# Designing a minibinder against a Streptomyces PRC-barrel protein

The starting design is a 93-residue minibinder set against the strands and a helix of its target, a PRC-barrel domain-containing protein from Streptomyces.

Target: MTTTRTQSARFFVSPDDIRAGSVVYDQDGAMVGMVRGVSQLTVTLERPTGLIWSVPYSRLRPGTEHEARQLQALAKLQRVRRRGLA

Starting design: QNRLNIIVSGVTDSQAEKGIEFLKSLGFEVKYDNNTFNLRYSKKKVAEAVKEKYPDLYKLAEKVLKDQQDEDTKYEAIFDIAIDAFLKILRSN

The predicted pose of the binder on its target:
Amino acid sequence: MTTTRTQSARFFVSPDDIRAGSVVYDQDGAMVGMVRGVSQLTVTLERPTGLIWSVPYSRLRPGTEHEARQLQALAKLQRVRRRGLA
Amino acid sequence: QNRLNIIVSGVTDSQAEKGIEFLKSLGFEVKYDNNTFNLRYSKKKVAEAVKEKYPDLYKLAEKVLKDQQDEDTKYEAIFDIAIDAFLKILRSN
């Protein structure tokens, strides 16, 4: 691919480009999250703790592979905390 | 500075006030209006506050996340501990 993204621009042209279950990064909150759903211009995200929040689609970018692994690690931590009470 | 807007339902004024006080103690700036908590924060400062006030949970996060070995993931885990505690306050009262 010869096309590169070298400038700060929107990563999603439309909310329709964002799918439930995908991993994205909230640039306002500086947090990776999994897409729970999309309603109009707003995307609802969730994290393994049960935090649910909404972000304008224009403030999101695709999550990296590293960030997706972070969510998996956070899910593991939450499972350990719930099981072990430690 | 980062920001997060959390929309809630069924939260009493007493629960909201306790949640606000908790978040402020960890370095969040908080406004609550129309069932929405508007948070402003530095993730680094919040992480430092959690490490000081919840050291056992900080150590658990380090132990569980040892294979990751990066500060970004530790900061994410520490931030989750803070938000999880906040959410529990909203449900416990």

The binder's first strand makes backbone hydrogen bonds with target Asp28 and Gly29. Its third helix lies along target Ala73, Leu77 and Val80, while its fourth crosses target Met31, Arg47, Thr49 and Leu51. However plausible, all structures and binding effects here are computed, not measured.

Each round mutates the template, the best design so far. Residues belong to the binder unless assigned to the target.

## Round 1

Asp80→Trp + Lys88→Gln alters the fourth helix, where Asp80 pairs with target Arg47 and touches target Thr49, and Lys88 sits near the like-charged target Arg81. Predicted affinity is far lower. No reliable pose emerges, but trading a salt bridge for a bulky indole is a plausible cause.

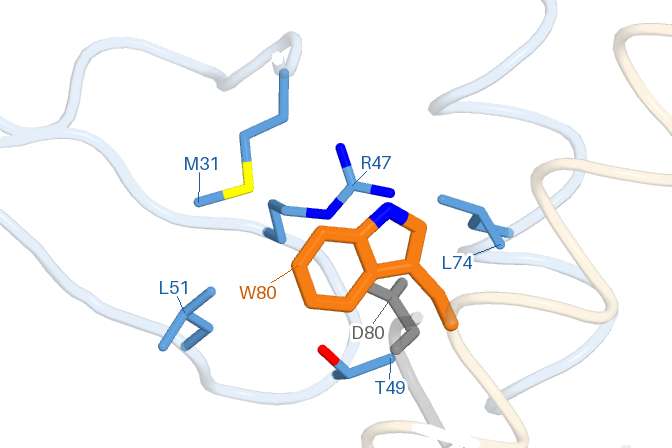
Asp80→Trp, with the old side chain gray, the new one orange, and target residues including Arg47 and Thr49 blue. In every panel, a dashed line is a polar contact in that particular model; some don't hold up in repeat predictions, and the text doesn't count them.

## Round 2

In the same helix, Ala77→Val + Phe79→Ile replaces an alanine grazing target Leu74 and Leu77 and a ring resting on target Met31. The pair is predicted to weaken binding greatly. The complex cannot be modelled confidently; two β-branched residues may suit this helix poorly.

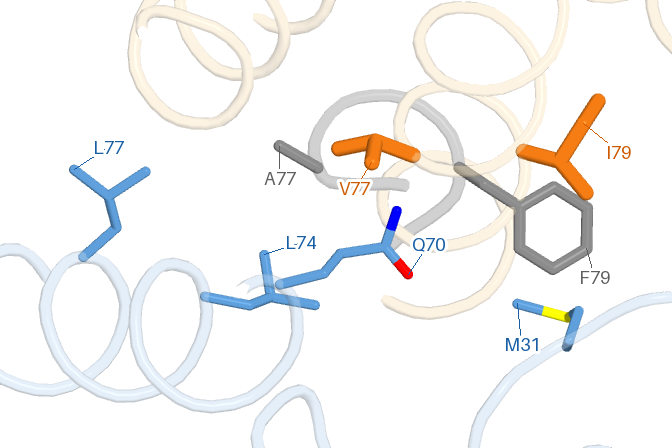
Ala77→Val + Phe79→Ile beside target Met31, Leu74 and Leu77.

## Round 3

Arg3→Met + Asp84→Ala removes two salt bridges, from the first strand to target Asp28 and from the fourth helix to target Arg81. Predicted affinity is essentially unchanged, and the template stays. Met3 keeps the backbone hydrogen bonds and Ala84 still touches target Thr49, suggesting that neither bridge is essential here.

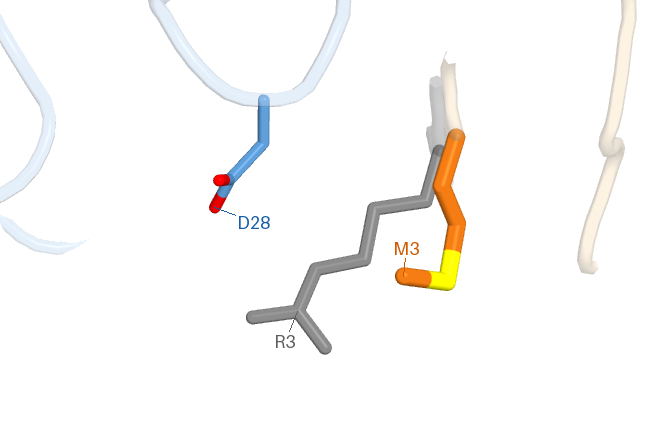
Arg3→Met next to target Asp28.

## Round 4

Ala61→Gly + Phe79→Val trims the third helix's contact with target Leu77 and the fourth's with target Met31. The design badly underperforms in silico. There is no dependable pose to inspect, although both new residues tend to destabilize helices and either could be responsible.

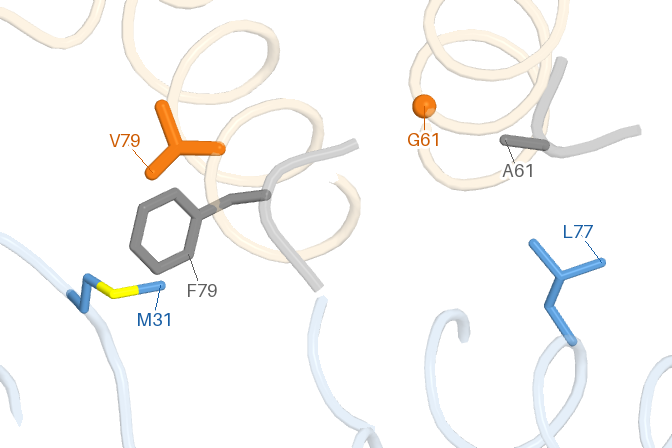
Ala61→Gly + Phe79→Val with target Met31 and Leu77.

## Round 5

Tyr41→Gln + Phe79→Leu changes a third-strand tyrosine that hydrogen-bonds to the backbone of target Gly29, along with the ring on target Met31. This is predicted to impair binding. Leu79 preserves that packing while Gln41 finds no lasting partner, making the tyrosine the likelier loss.

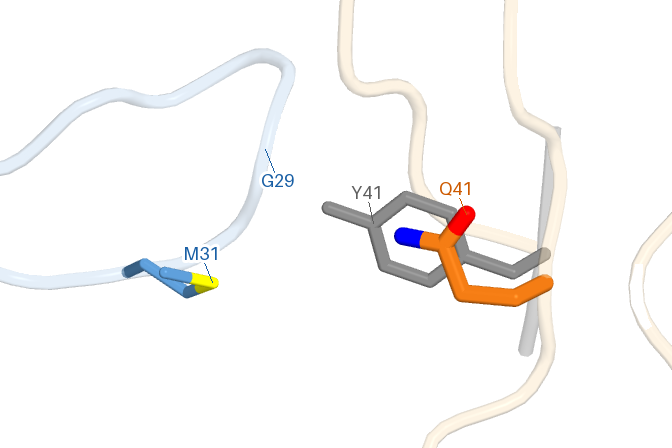
Tyr41→Gln near target Gly29 and Met31.

## Round 6

Ile7→Pro + Ile83→Met replaces a first-strand residue with no stable target contact and a fourth-helix residue lying against target Leu51. Predicted affinity is much higher, and this becomes the template.

Pro7 packs against target Trp53, Met83 stays on target Leu51, and Asn5 gains a backbone hydrogen bond with target Ser54. Proline may shape the strand for closer pairing, though flexible methionine could also contribute.

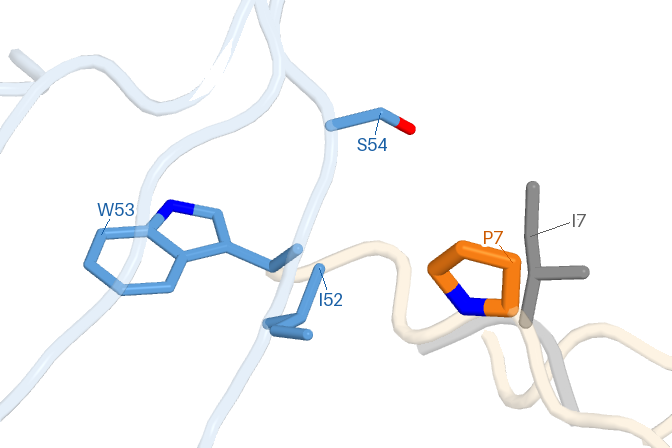
Ile7→Pro alongside target Ile52, Trp53 and Ser54.

## Round 7

Leu4→Ile + Tyr41→Pro changes the first-strand leucine on target Met31 and Trp53 and the tyrosine bonded to target Gly29. The variant underperforms the template in silico. Ile4 now touches target Gly29 and Met31, and Pro41 makes no persistent contact. Besides losing the hydrogen bond, proline may distort the third strand.

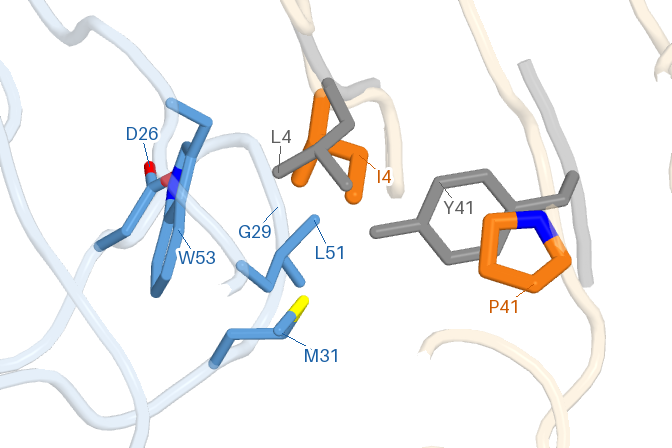
Leu4→Ile + Tyr41→Pro with target Gly29, Met31 and Trp53.

## Round 8

Ala61→Glu + Asp80→Tyr puts a charge where alanine meets target Leu77 and a ring where aspartate pairs with target Arg47. The combination is predicted to impair binding severely. Glu61 disengages, while Tyr80 reaches target Leu77 and hydrogen-bonds to target Gln78. Those additions apparently cannot repay the lost salt bridge and alanine packing.

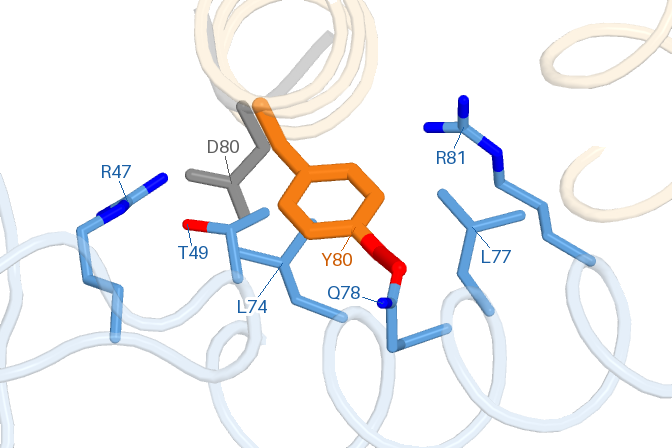
Asp80→Tyr among target Arg47, Thr49, Leu77 and Gln78.

## Round 9

Gln68→His + Glu76→Asp alters a loop residue on target Ala73 and a fourth-helix glutamate that bonds to target Arg47 and touches target Leu74. Predicted affinity is lower. Both replacements only skim the target. Aspartate keeps the charge but is one methylene shorter, so reach may matter at position 76.

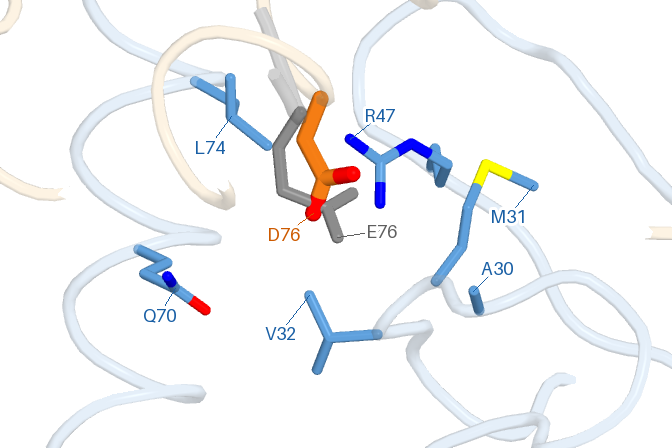
Glu76→Asp facing target Met31, Arg47 and Leu74.

## Round 10

Leu65→Val + Gln68→Thr shortens two side chains on target Ala73, from the third helix and the following loop. Predicted binding holds about level, and neither is adopted. Both lose steady contact, suggesting that this edge of the interface contributes little.

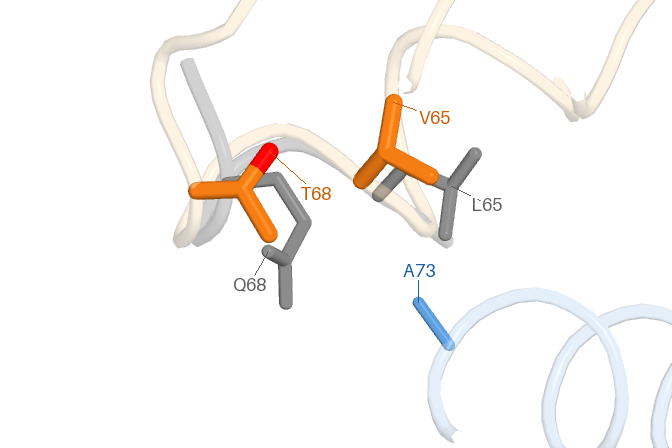
Leu65→Val + Gln68→Thr around target Ala73.

## Round 11

Arg3→Tyr + Leu4→Met changes the strand residues that meet the target's Asp28–Gly29 backbone and its Met31 and Trp53 side chains, respectively. The design roughly matches the template in silico and is set aside. Those contacts survive, and Tyr3 leans on target Asp28. Backbone pairing plus a hydrophobic residue at position 4 seems sufficient.

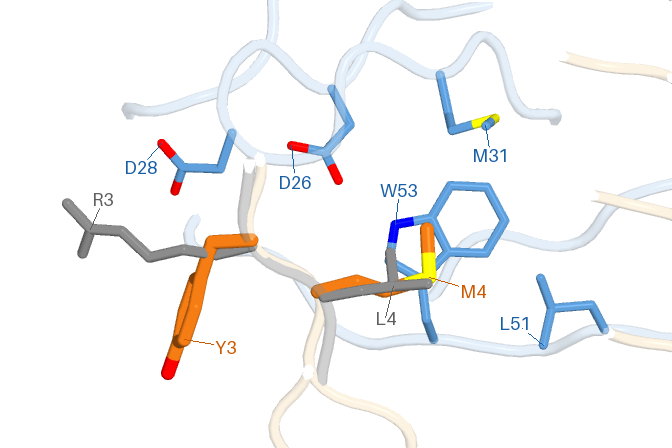
Arg3→Tyr + Leu4→Met with target Asp28, Met31 and Trp53.

## Round 12

Leu4→Lys + Glu76→Gly charges the residue on target Met31 and Trp53 and deletes the side chain paired with target Arg47. This is predicted to weaken binding.

The binder shifts: Lys4 bonds to the backbone of target Ala30, Gly76 merely brushes target Gln70, and Arg3 loses its backbone pairing. Giving up two anchoring contacts together probably lets it slide.

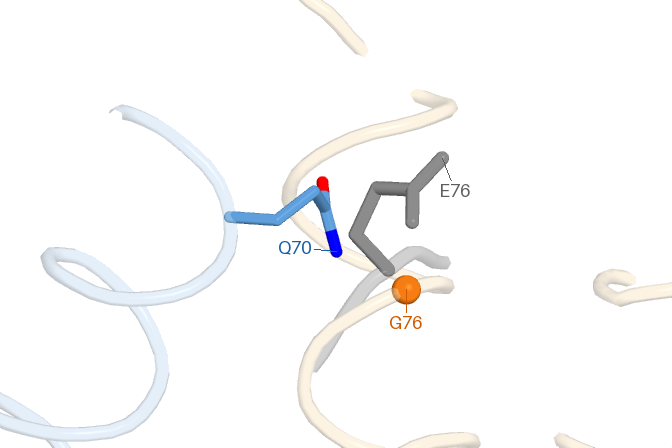
Glu76→Gly near target Gln70, with the old binder superimposed on the new pose.

## Round 13

Pro7→Val + Val64→Phe replaces the proline on target Trp53 and a third-helix valine nestled among target Lys76, Leu77 and Val80. Predicted affinity is lower. Val7 exchanges its packing for a backbone bond to target Ile52, while Phe64 contacts target Ala73 and Leu77. Leu65 loses its contact with that alanine, so crowding by the ring may add to any cost of removing proline.

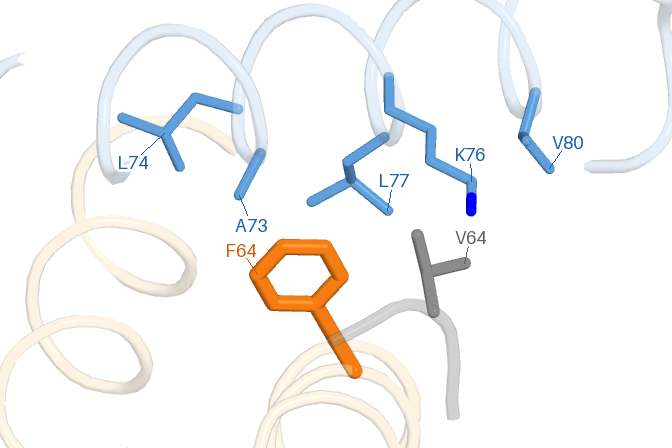
Val64→Phe against target Ala73, Lys76, Leu77 and Val80.

## Round 14

Leu4→Ile + Glu76→Gln reshapes the residue on target Met31 and Trp53 and neutralizes a salt-bridge partner of target Arg47. The pair is predicted to strengthen binding, and both mutations enter the template.

Ile4 keeps leucine's partners. Gln76 hydrogen-bonds to the target's Arg47, Gln70 and Val32 backbone, and packs against its Met31 and Leu74. An amide can both donate and accept hydrogen bonds at glutamate's length, which plausibly explains the gain, though the two mutations are not separated.

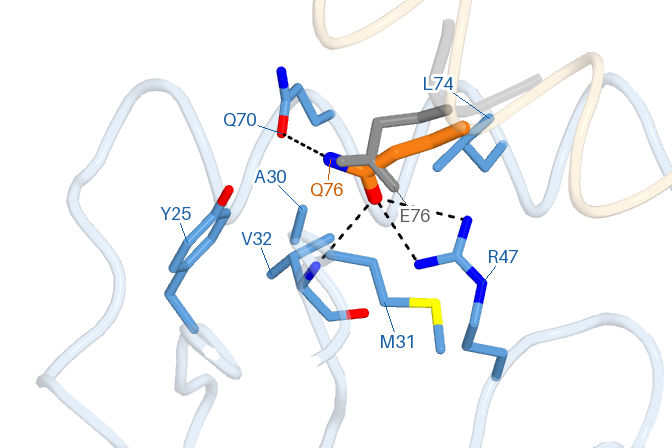
Glu76→Gln amid target Met31, Val32, Arg47, Gln70 and Leu74.

## Round 15

Gln76→Val + Leu87→Trp replaces that hydrogen-bonding glutamine and a fourth-helix leucine on target Thr49 and Leu51. In silico, the result underperforms by a wide margin. Val76 retains only target Leu74, and Trp87 finds no settled contact. Losing both the polar network and the leucine packing probably accounts for it.

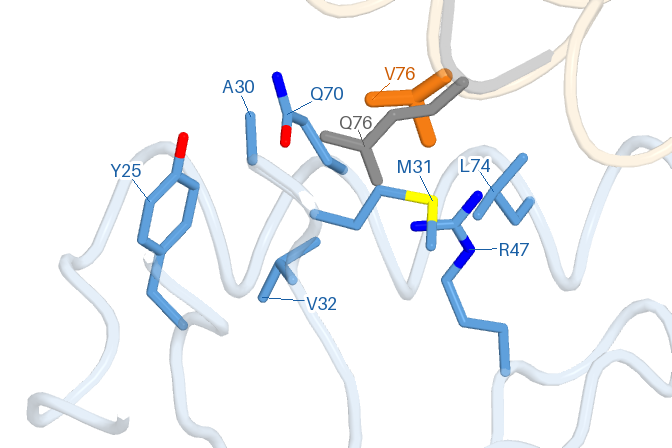
Gln76→Val with target Val32, Arg47, Gln70 and Leu74.

## Round 16

Ile81→Arg + Asp84→Ser alters the fourth helix, where Ile81 grazes target Arg81 and Asp84 now bonds to target Gln78 and Arg82. The change is predicted to impair binding. Both new residues make only glancing contact. Since alanine was tolerated at position 84 earlier, the cost may reflect aspartate's newer partners or added positive charge near the target's arginines.

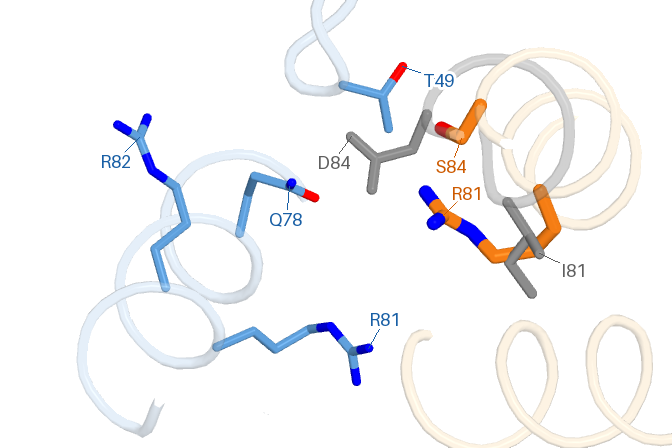
Ile81→Arg + Asp84→Ser near target Gln78, Arg81 and Arg82.

## Round 17

Arg3→His + Tyr41→Leu changes two residues holding the target's Asp28–Gly29 loop. Predicted affinity is sharply lower. His3 preserves the backbone pairing, but Leu41 loses touch, and Asn2 and Gln76 each lose a hydrogen bond to the target backbone. Given the earlier tolerance at position 3, the missing tyrosine is the stronger suspect.

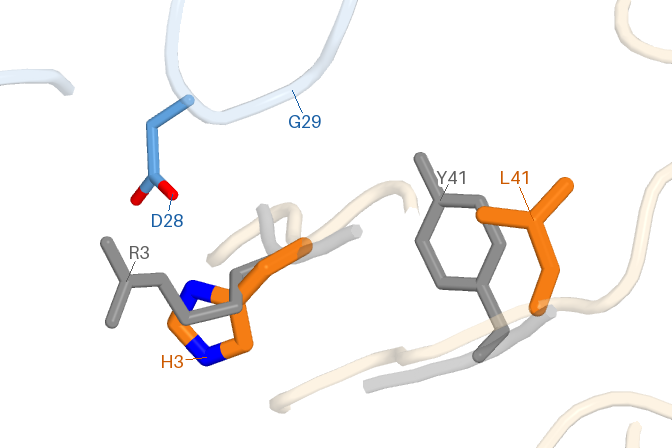
Arg3→His + Tyr41→Leu beside target Asp28 and Gly29.

## Round 18

Gln68→Asn + Phe79→Glu shortens a loop residue skimming target Arg69 and Ala73 and substitutes an acid for the ring on target Met31. Predicted affinity scarcely moves, and the template stands.

Asn68 disengages and Glu79 only brushes target Met31, so the ring appears dispensable here. Tyr41 loses its hydrogen bond to target Gly29, but Lys43 gains bonds to the target's Gly29 and Ala30 backbone, perhaps compensating.

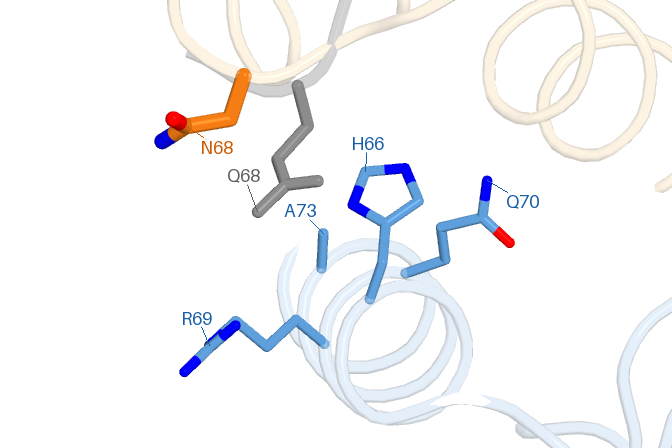
Gln68→Asn near target His66, Arg69, Gln70 and Ala73.

## Round 19

Arg3→Lys + Leu65→Val changes the strand residue paired with target Asp28 and Gly29 and the leucine on target Ala73 and Leu77. No appreciable effect on binding is predicted, and neither is kept. Lys3 reproduces arginine's contacts and Val65 still reaches target Ala73, consistent with both positions being permissive.

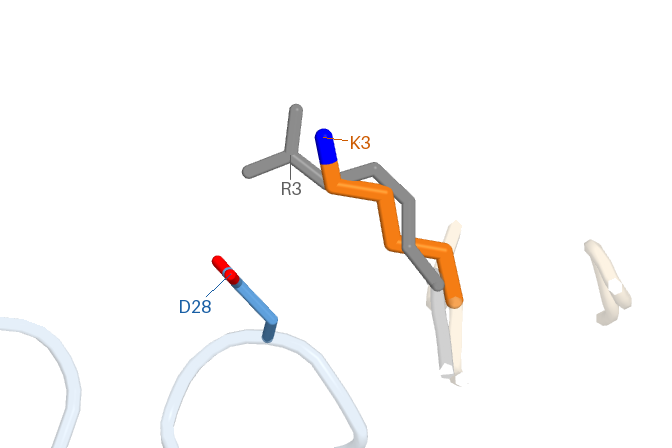
Arg3→Lys beside target Asp28.

## What the target wants

The best design comes from round 14 and carries Leu4→Ile + Ile7→Pro + Glu76→Gln + Ile83→Met. Its interface is confidently modelled, and its predicted affinity is far higher than the starting design's.

Final design: QNRINIPVSGVTDSQAEKGIEFLKSLGFEVKYDNNTFNLRYSKKKVAEAVKEKYPDLYKLAEKVLKDQQDEDTKYQAIFDIAMDAFLKILRSN

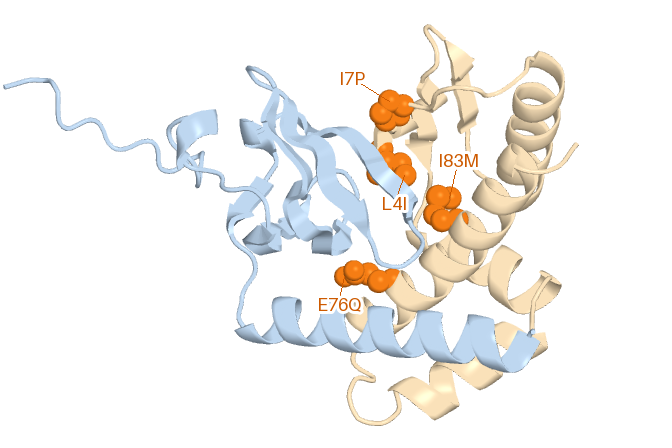
The final complex, with the target pale blue, the binder pale orange and the side chains that differ from the start as orange spheres.

The predictions favor a first strand that pairs through its backbone with target Asp28, Gly29 and Ser54, supported by Tyr41. Hydrophobic side chains cover target Met31, Leu51 and Trp53: Ile or a similar residue at position 4, Leu87, and the jointly introduced Pro7 and Met83. Around target Arg47, the preference is for a small acid at position 80 and a long, hydrogen-bonding side chain at 76, with glutamine in the best design. Compact, nonpolar Ala61 and Val64 suit the target helix, and Asp84 complements its arginine-rich end.

Positions 3, 65 and 68 appear more forgiving, and 79 need not be aromatic in the final template. The predictions disfavor designs that replace Tyr41, shorten residue 76, put lysine at 4 or arginine at 81, introduce β-branching at 79, or place large rings at 64, 80 or 87. Because every mutation comes with a partner, each of these single-position preferences remains an inference.